Side-chain replacements in a minibinder against the tail terminator

The target is the tail terminator.

Target sequence: MTHLPSTEAAVTALRAIAAEYAREIEVTHDIGADQTSRRTSAGVGVTADPDGSLPHEAHVELGGRPNVRVRLYPDEDALITVDGVECPDIDRDDVPAFLRSLYDGHAWVKARRFPPGHFLMVPLPRDRVHKEYILVGLSPWLARRTR

Starting binder sequence: GPSPEERAEQLALMLRLFDIAESWIREFPREFPDVPLPDKFYEFRAELAALIAAGDFEEFMRVYIAFIRAFIALVDELTGEDEADLEEYRRRLR

The predicted pose of the binder on its target:
Amino acid sequence: MTHLPSTEAAVTALRAIAAEYAREIEVTHDIGADQTSRRTSAGVGVTADPDGSLPHEAHVELGGRPNVRVRLYPDEDALITVDGVECPDIDRDDVPAFLRSLYDGHAWVKARRFPPGHFLMVPLPRDRVHKEYILVGLSPWLARRTR
Amino acid sequence: GPSPEERAEQLALMLRLFDIAESWIREFPREFPDVPLPDKFYEFRAELAALIAAGDFEEFMRVYIAFIRAFIALVDELTGEDEADLEEYRRRLR
Repeated sequence: MTHLPSTEAAVTALRAIAAEYAREIEVTHDIGADQTSRRTSAGVGVTADPDGSLPHEAHVELGGRPNVRVRLYPDEDALITVDGVECPDIDRDDVPAFLRSLYDGHAWVKARRFPPGHFLMVPLPRDRVHKEYILVGLSPWLARRTR
Repeated sequence: GPSPEERAEQLALMLRLFDIAESWIREFPREFPDVPLPDKFYEFRAELAALIAAGDFEEFMRVYIAFIRAFIALVDELTGEDEADLEEYRRRLR
């Protein structure tokens, strides 16, 4: 369980996971024009993260089944999208464990009588389960994991 | 801005999701006849309808997710579903 002090650290962890699970990975960093604009503002600067990198947004896609996209925000927040299921408000420090749960086959899809529908259930460390309502139809990967 | 094709797709999705929200509200008293559905869920319904009429897809999705989360939290509280979820989690990790 490793603290991820920055977007750059999170991207490094995601590259390691992609290699471990043999997934293609694509990373796009969005360091945007805001940094140029702030340099011309009277002294209101962007504070570097603890490892010295600048806070920024990044977008990571890991191919295969399931398809996974991770949007890393400049703070400690993340959005993980699993075969189209958007899982917002994920703690950045939990992103590696979330992905490992998916790739190790620990996640499942819960079918619910009421309210009717399906939930993606992703176990996390320390007796936690991320539960996300599936708004759209089930992908083949999600369907195979339905209970 | 979204293309005409994207606007049509957004509208169709908003209408489908609104129908789901309506059905949950309609079925709640049949599932929990002794529990009044809190007024906020009727307020969510009215807000979602207004957002469809306005064509505000981004705000509709934000409010819809808030509705879903609040409704599910209420039902989980009434049924003890969180305890069942923890038992399943422990079974999968043994």

All structures and effects on binding described here are computed predictions, not measurements.

1. In the E88Q variant, the predicted interaction with the target is preserved. Glu88, on binder helix 4, lies against the target's Trp108 and forms a salt bridge with its Arg147, whereas the uncharged glutamine only grazes Arg147. A few neighbouring contacts also disappear, as does a close approach between binder Arg91 and the like-charged Arg147. The salt bridge appears dispensable. The starting design remains the reference, the best design so far, on which each new variant is built and judged.

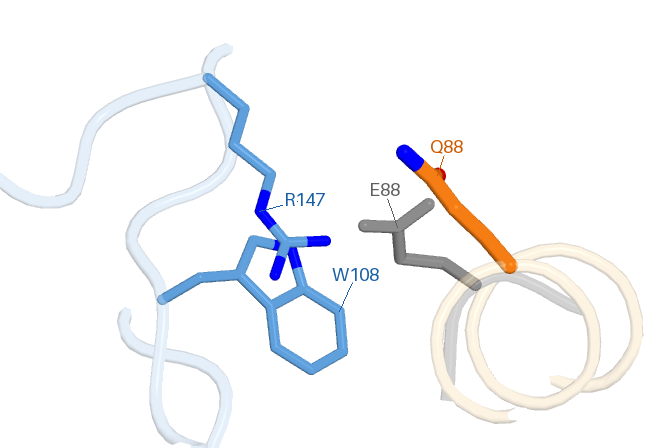
E88Q, with the old side chain in gray, the new one in orange, and target residues Trp108 and Arg147 in blue. Here and below, any dashes link polar atoms that lie close in one sampled model; a bond that most other predictions lack is treated as absent in the text.

2. For the F71I variant, the predicted strength of binding grows. Phe71, on binder helix 3, rests against the target's loop residues Phe114 and Pro115, while isoleucine just reaches Pro115. Elsewhere some contacts are lost, but binder Ile65 now meets target Pro88, and binder Ile72 meets target Pro115 and Lys131. The smaller side chain may let the helix settle more favorably. F71I is carried into the reference.

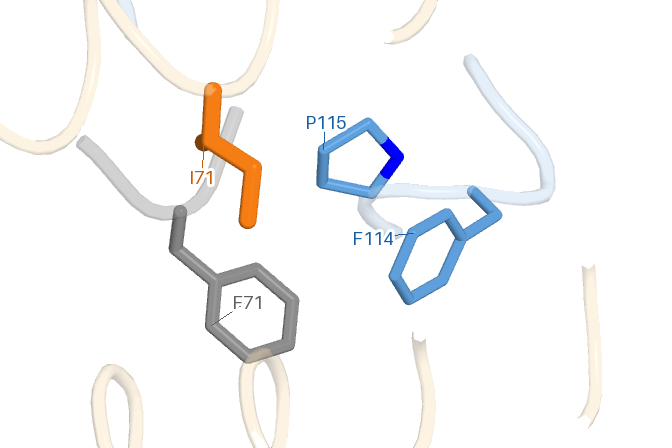
F71I beside target residues Phe114 and Pro115.

3. If R69Y is tested, it is expected to come out far behind the reference. Arg69, on binder helix 3, forms salt bridges with the target's Asp89 and Glu132 and a hydrogen bond to the backbone of its Pro88. Tyrosine touches Glu132 and hydrogen-bonds to it, but gives up the rest. This acidic patch probably needs a positive charge, which a neutral ring cannot supply. Arg69 stays.

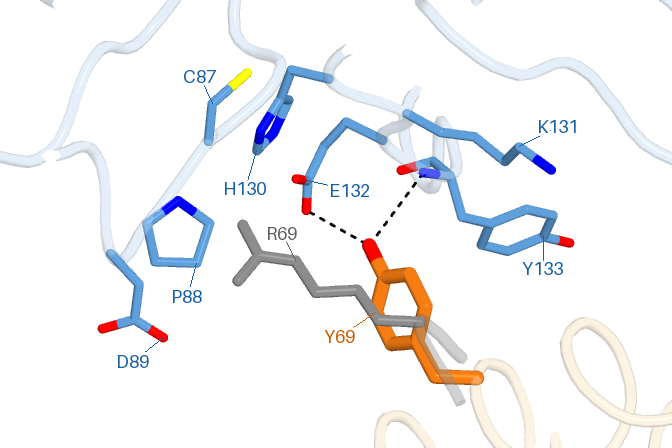
R69Y among target residues including Pro88, Asp89 and Glu132.

4. In the L93H variant, the modelled interaction is weakened. Leu93, at the end of binder helix 4, leans on the target's His106. Histidine keeps that contact and adds a hydrogen bond, yet binder Ile65 and Ile72 lose the contacts they gained with F71I. Those distant losses may outweigh the new bond, which must also compete with water. The reference keeps leucine.

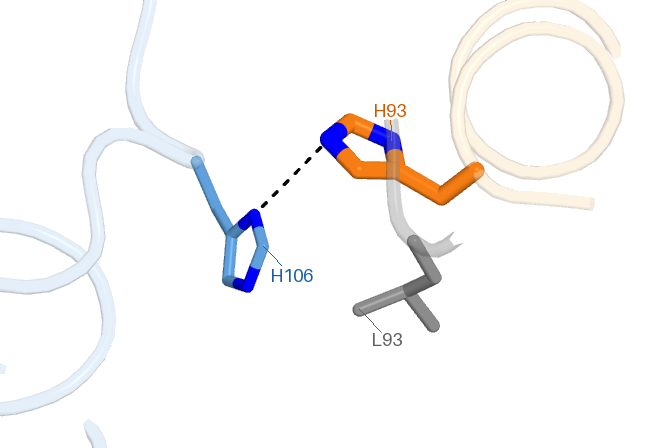
L93H next to target residue His106.

5. For the E88F variant, the computed strength of binding grows. Phenylalanine gives up the glutamate's salt bridge and lies against both Trp108 and Arg147 of the target, while binder Arg92 gains a hydrogen bond to the backbone of target His106. Since removing the charge with glutamine makes no clear difference, the benefit likely comes from the ring, a good partner for the flat faces of tryptophan and arginine. E88F joins the reference.

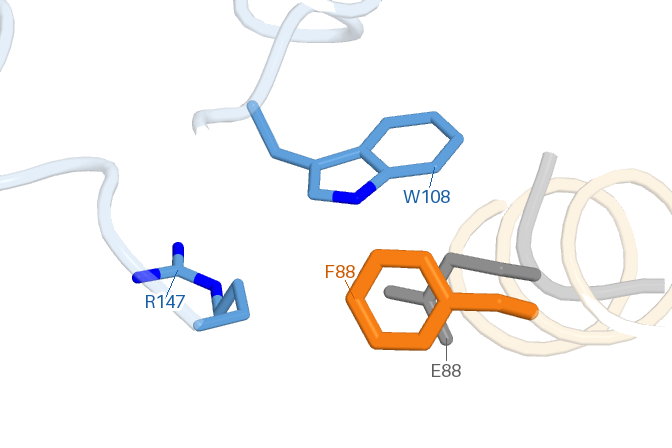
E88F with target residues Trp108 and Arg147.

6. If Y89P is tested, it is predicted to fall far behind the reference. Tyr89, on binder helix 4, nestles against the target's His106, Trp108 and Pro123. Proline holds no lasting contact, and the binder shifts on the target. Proline also lacks the backbone NH that a helix uses for hydrogen bonding, so both the missing ring and a disturbed helix could contribute. Tyr89 is retained.

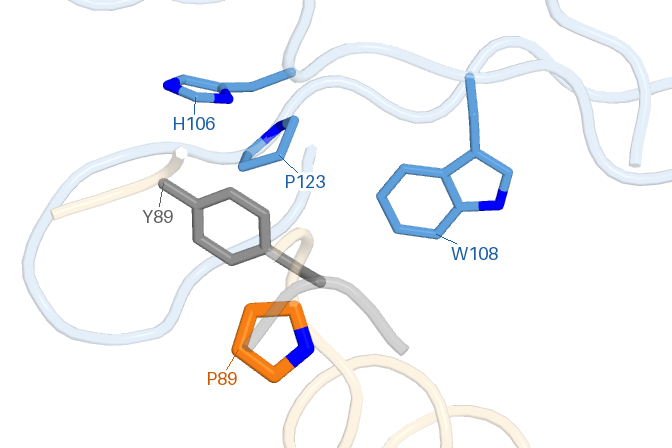
Y89P near target residues His106, Trp108 and Pro123.

7. In the I68T variant, the predicted interaction is strengthened. Position 68, on binder helix 3, touches the target's Tyr133 with either side chain, so the contacts do not explain the gain. Threonine is branched like isoleucine but smaller and more polar, and may simply fit this spot better. I68T enters the reference.

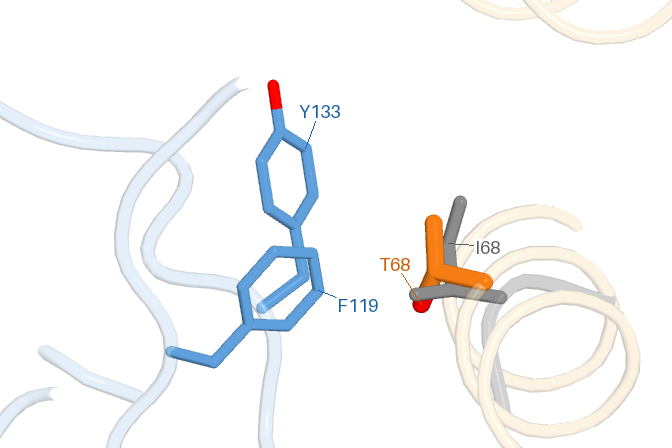
I68T with target residues Phe119 and Tyr133.

8. For the L15K variant, the modelled strength of binding persists. Neither leucine nor lysine at this position on binder helix 1 engages the target consistently, which probably explains why the new charge matters so little. The replacement is not kept.

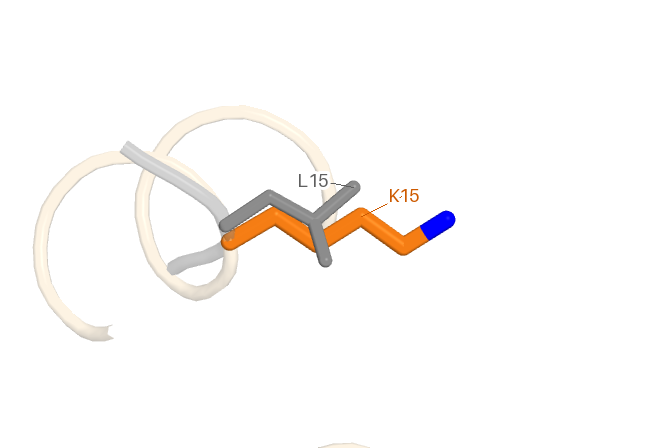
L15K, with no target residue close enough to be drawn.

9. If T68W is tested, it is expected to trail the reference by a wide margin. Tryptophan keeps the threonine's contact with target Tyr133 and also reaches target Pro115. Contacts along binder helix 1 change, however: Trp24 loses target Tyr133 and gains Phe114, Phe28 loses target Phe114, and Leu17 loses target Leu135. The bulky ring seems to crowd out its neighbours, consistent with threonine outperforming the larger isoleucine. Thr68 stays.

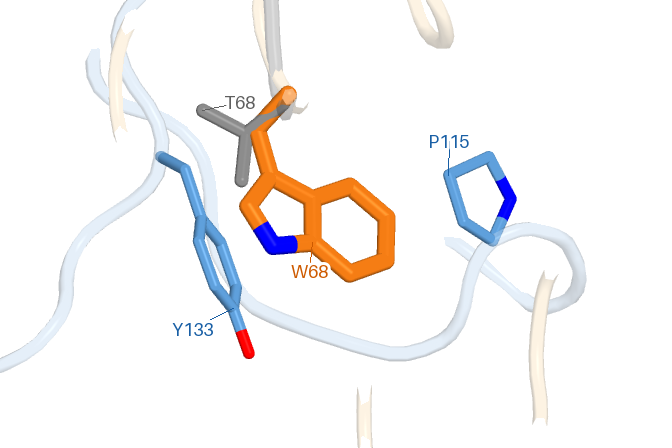
T68W beside target residues Pro115 and Tyr133.

10. In the E27D variant, the computed interaction is preserved. Glu27, on binder helix 1, lies along the target's Phe114, and aspartate, one methylene shorter, scarcely reaches it. That contact appears to contribute little. The reference is unchanged.

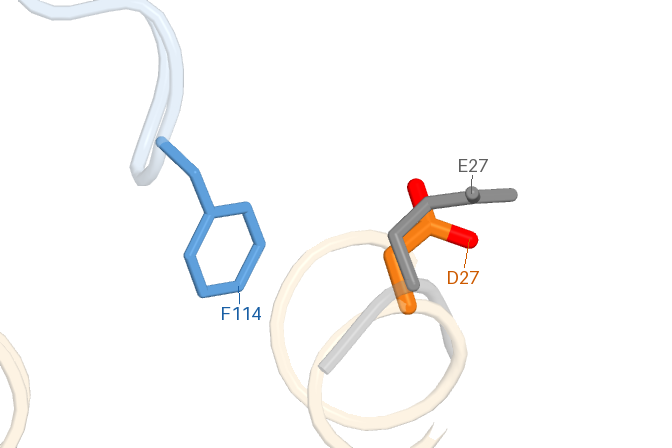
E27D near target residue Phe114.

11. For the L17Y variant, predicted binding holds steady. Leu17, on binder helix 1, meets the target's Leu135, and tyrosine does the same. Either side chain presumably offers enough nonpolar surface, and the reference keeps leucine.

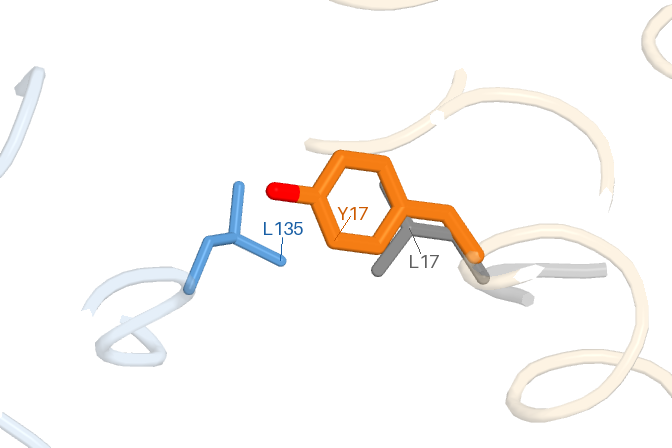
L17Y next to target residue Leu135.

12. If E31Y is tested, it is predicted to come out level with the reference. Glu31, on binder helix 1, forms a salt bridge with the target's Arg113 and touches its Phe114. Tyrosine rests against both, so the ring's packing may offset the lost charge pair, or the pair may matter little. Glu31 remains.

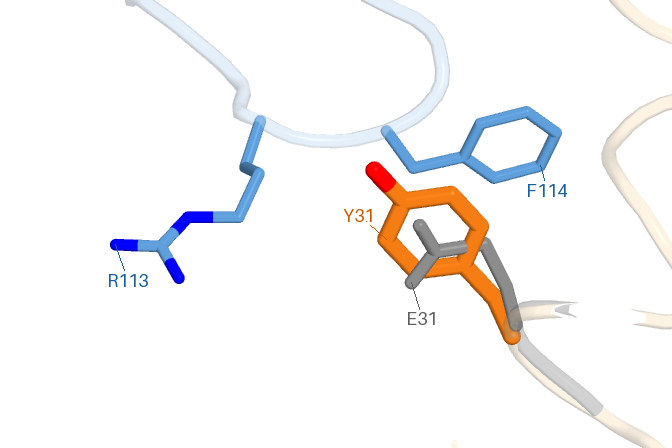
E31Y with target residues Arg113 and Phe114.

13. In the F32I variant, the modelled interaction is about the same. Phe32, in a binder loop, touches the target's Phe114, and isoleucine loses that contact. Meanwhile binder Trp24 reaches target Phe119, and binder Asp85 pairs with target Lys131. These gains may compensate for what is perhaps a minor loss. F32I is not carried forward.

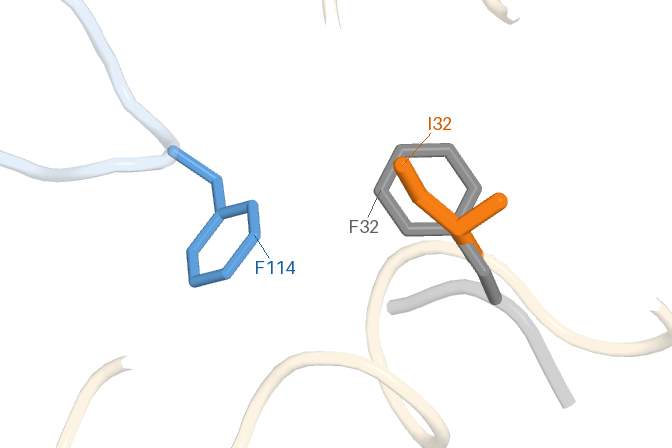
F32I near target residue Phe114.

14. For the D82E variant, the computed strength of binding persists. Both acids at this position on binder helix 4 form a salt bridge with the target's Lys131, whose flexibility likely accommodates the extra length. Binder Arg92 stops leaning on target His106 at no evident cost. The reference keeps Asp82.

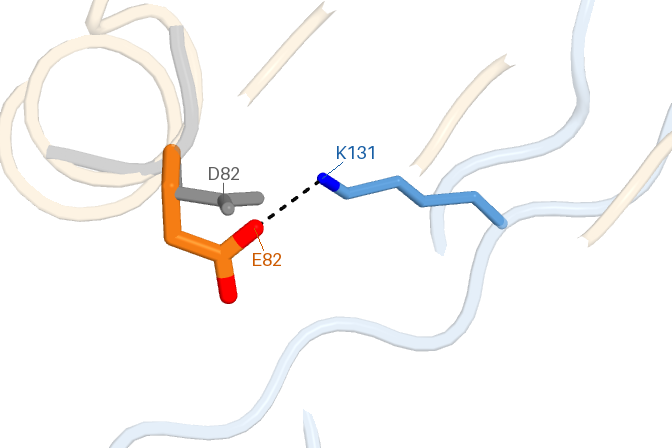
D82E beside target residue Lys131.

15. If L93F is tested, it is expected to match the reference. Phenylalanine sits against the target's His106, as leucine does. Binder Tyr89 gains a hydrogen bond to His106, while binder Arg92 loses its hold on target Gly105 and His106, backbone hydrogen bonds included. The exchange seems roughly even, and Leu93 stays.

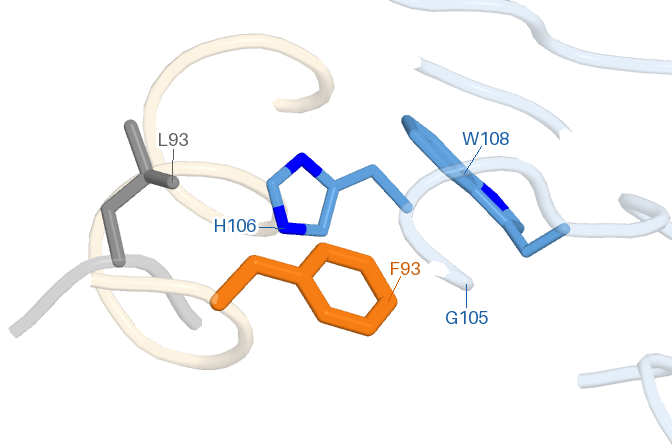
L93F with target residues Gly105, His106 and Trp108.

The best design of the series is I68T+F71I+E88F. Its predicted binding is far better than that of the starting design, and its interface is modelled with confidence.

Final binder sequence: GPSPEERAEQLALMLRLFDIAESWIREFPREFPDVPLPDKFYEFRAELAALIAAGDFEEFMRVYIAFTRAIIALVDELTGEDEADLEFYRRRLR

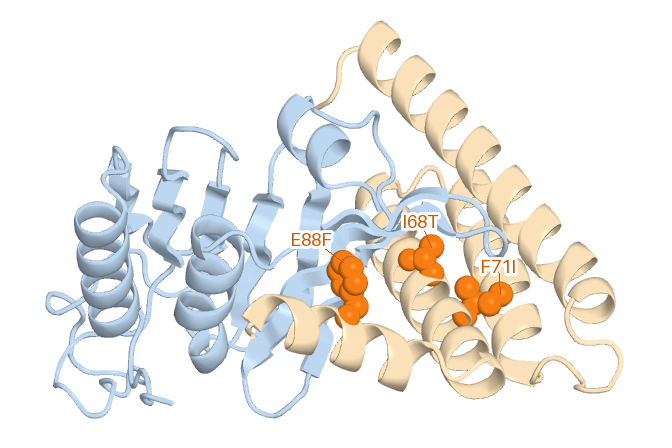
The whole final complex, with the target in pale blue, the binder in pale orange, and the side chains that differ from the start as orange spheres.

The predictions favor a binder that brings rings to the target's aromatic surface and a positive charge to its acidic patch. On binder helix 4, that means Phe88 against target Trp108 and Arg147, Tyr89 against target His106 and Pro123, and a nonpolar leucine or phenylalanine at position 93. On binder helix 3, it means Arg69 facing target Pro88 and Glu132, with modestly sized side chains around it: threonine at 68 and isoleucine at 71.

The binder's Asp76, Glu81, Asp82 and Asp85 meet the basic patch formed by target Lys110, Arg112 and Lys131, and the binder's Trp24, Ile72 and Val75 gather around target Pro115. Of these binder residues only Asp82 is varied, and only to another acid, so their importance is inferred from the modelled structure. Binder positions 15, 17, 27, 31 and 32 each tolerate the replacement tried. The predictions argue against histidine at 93 and, most strongly, against trading the charge at 69 for tyrosine, putting proline at 89, or filling 68 with a bulky ring.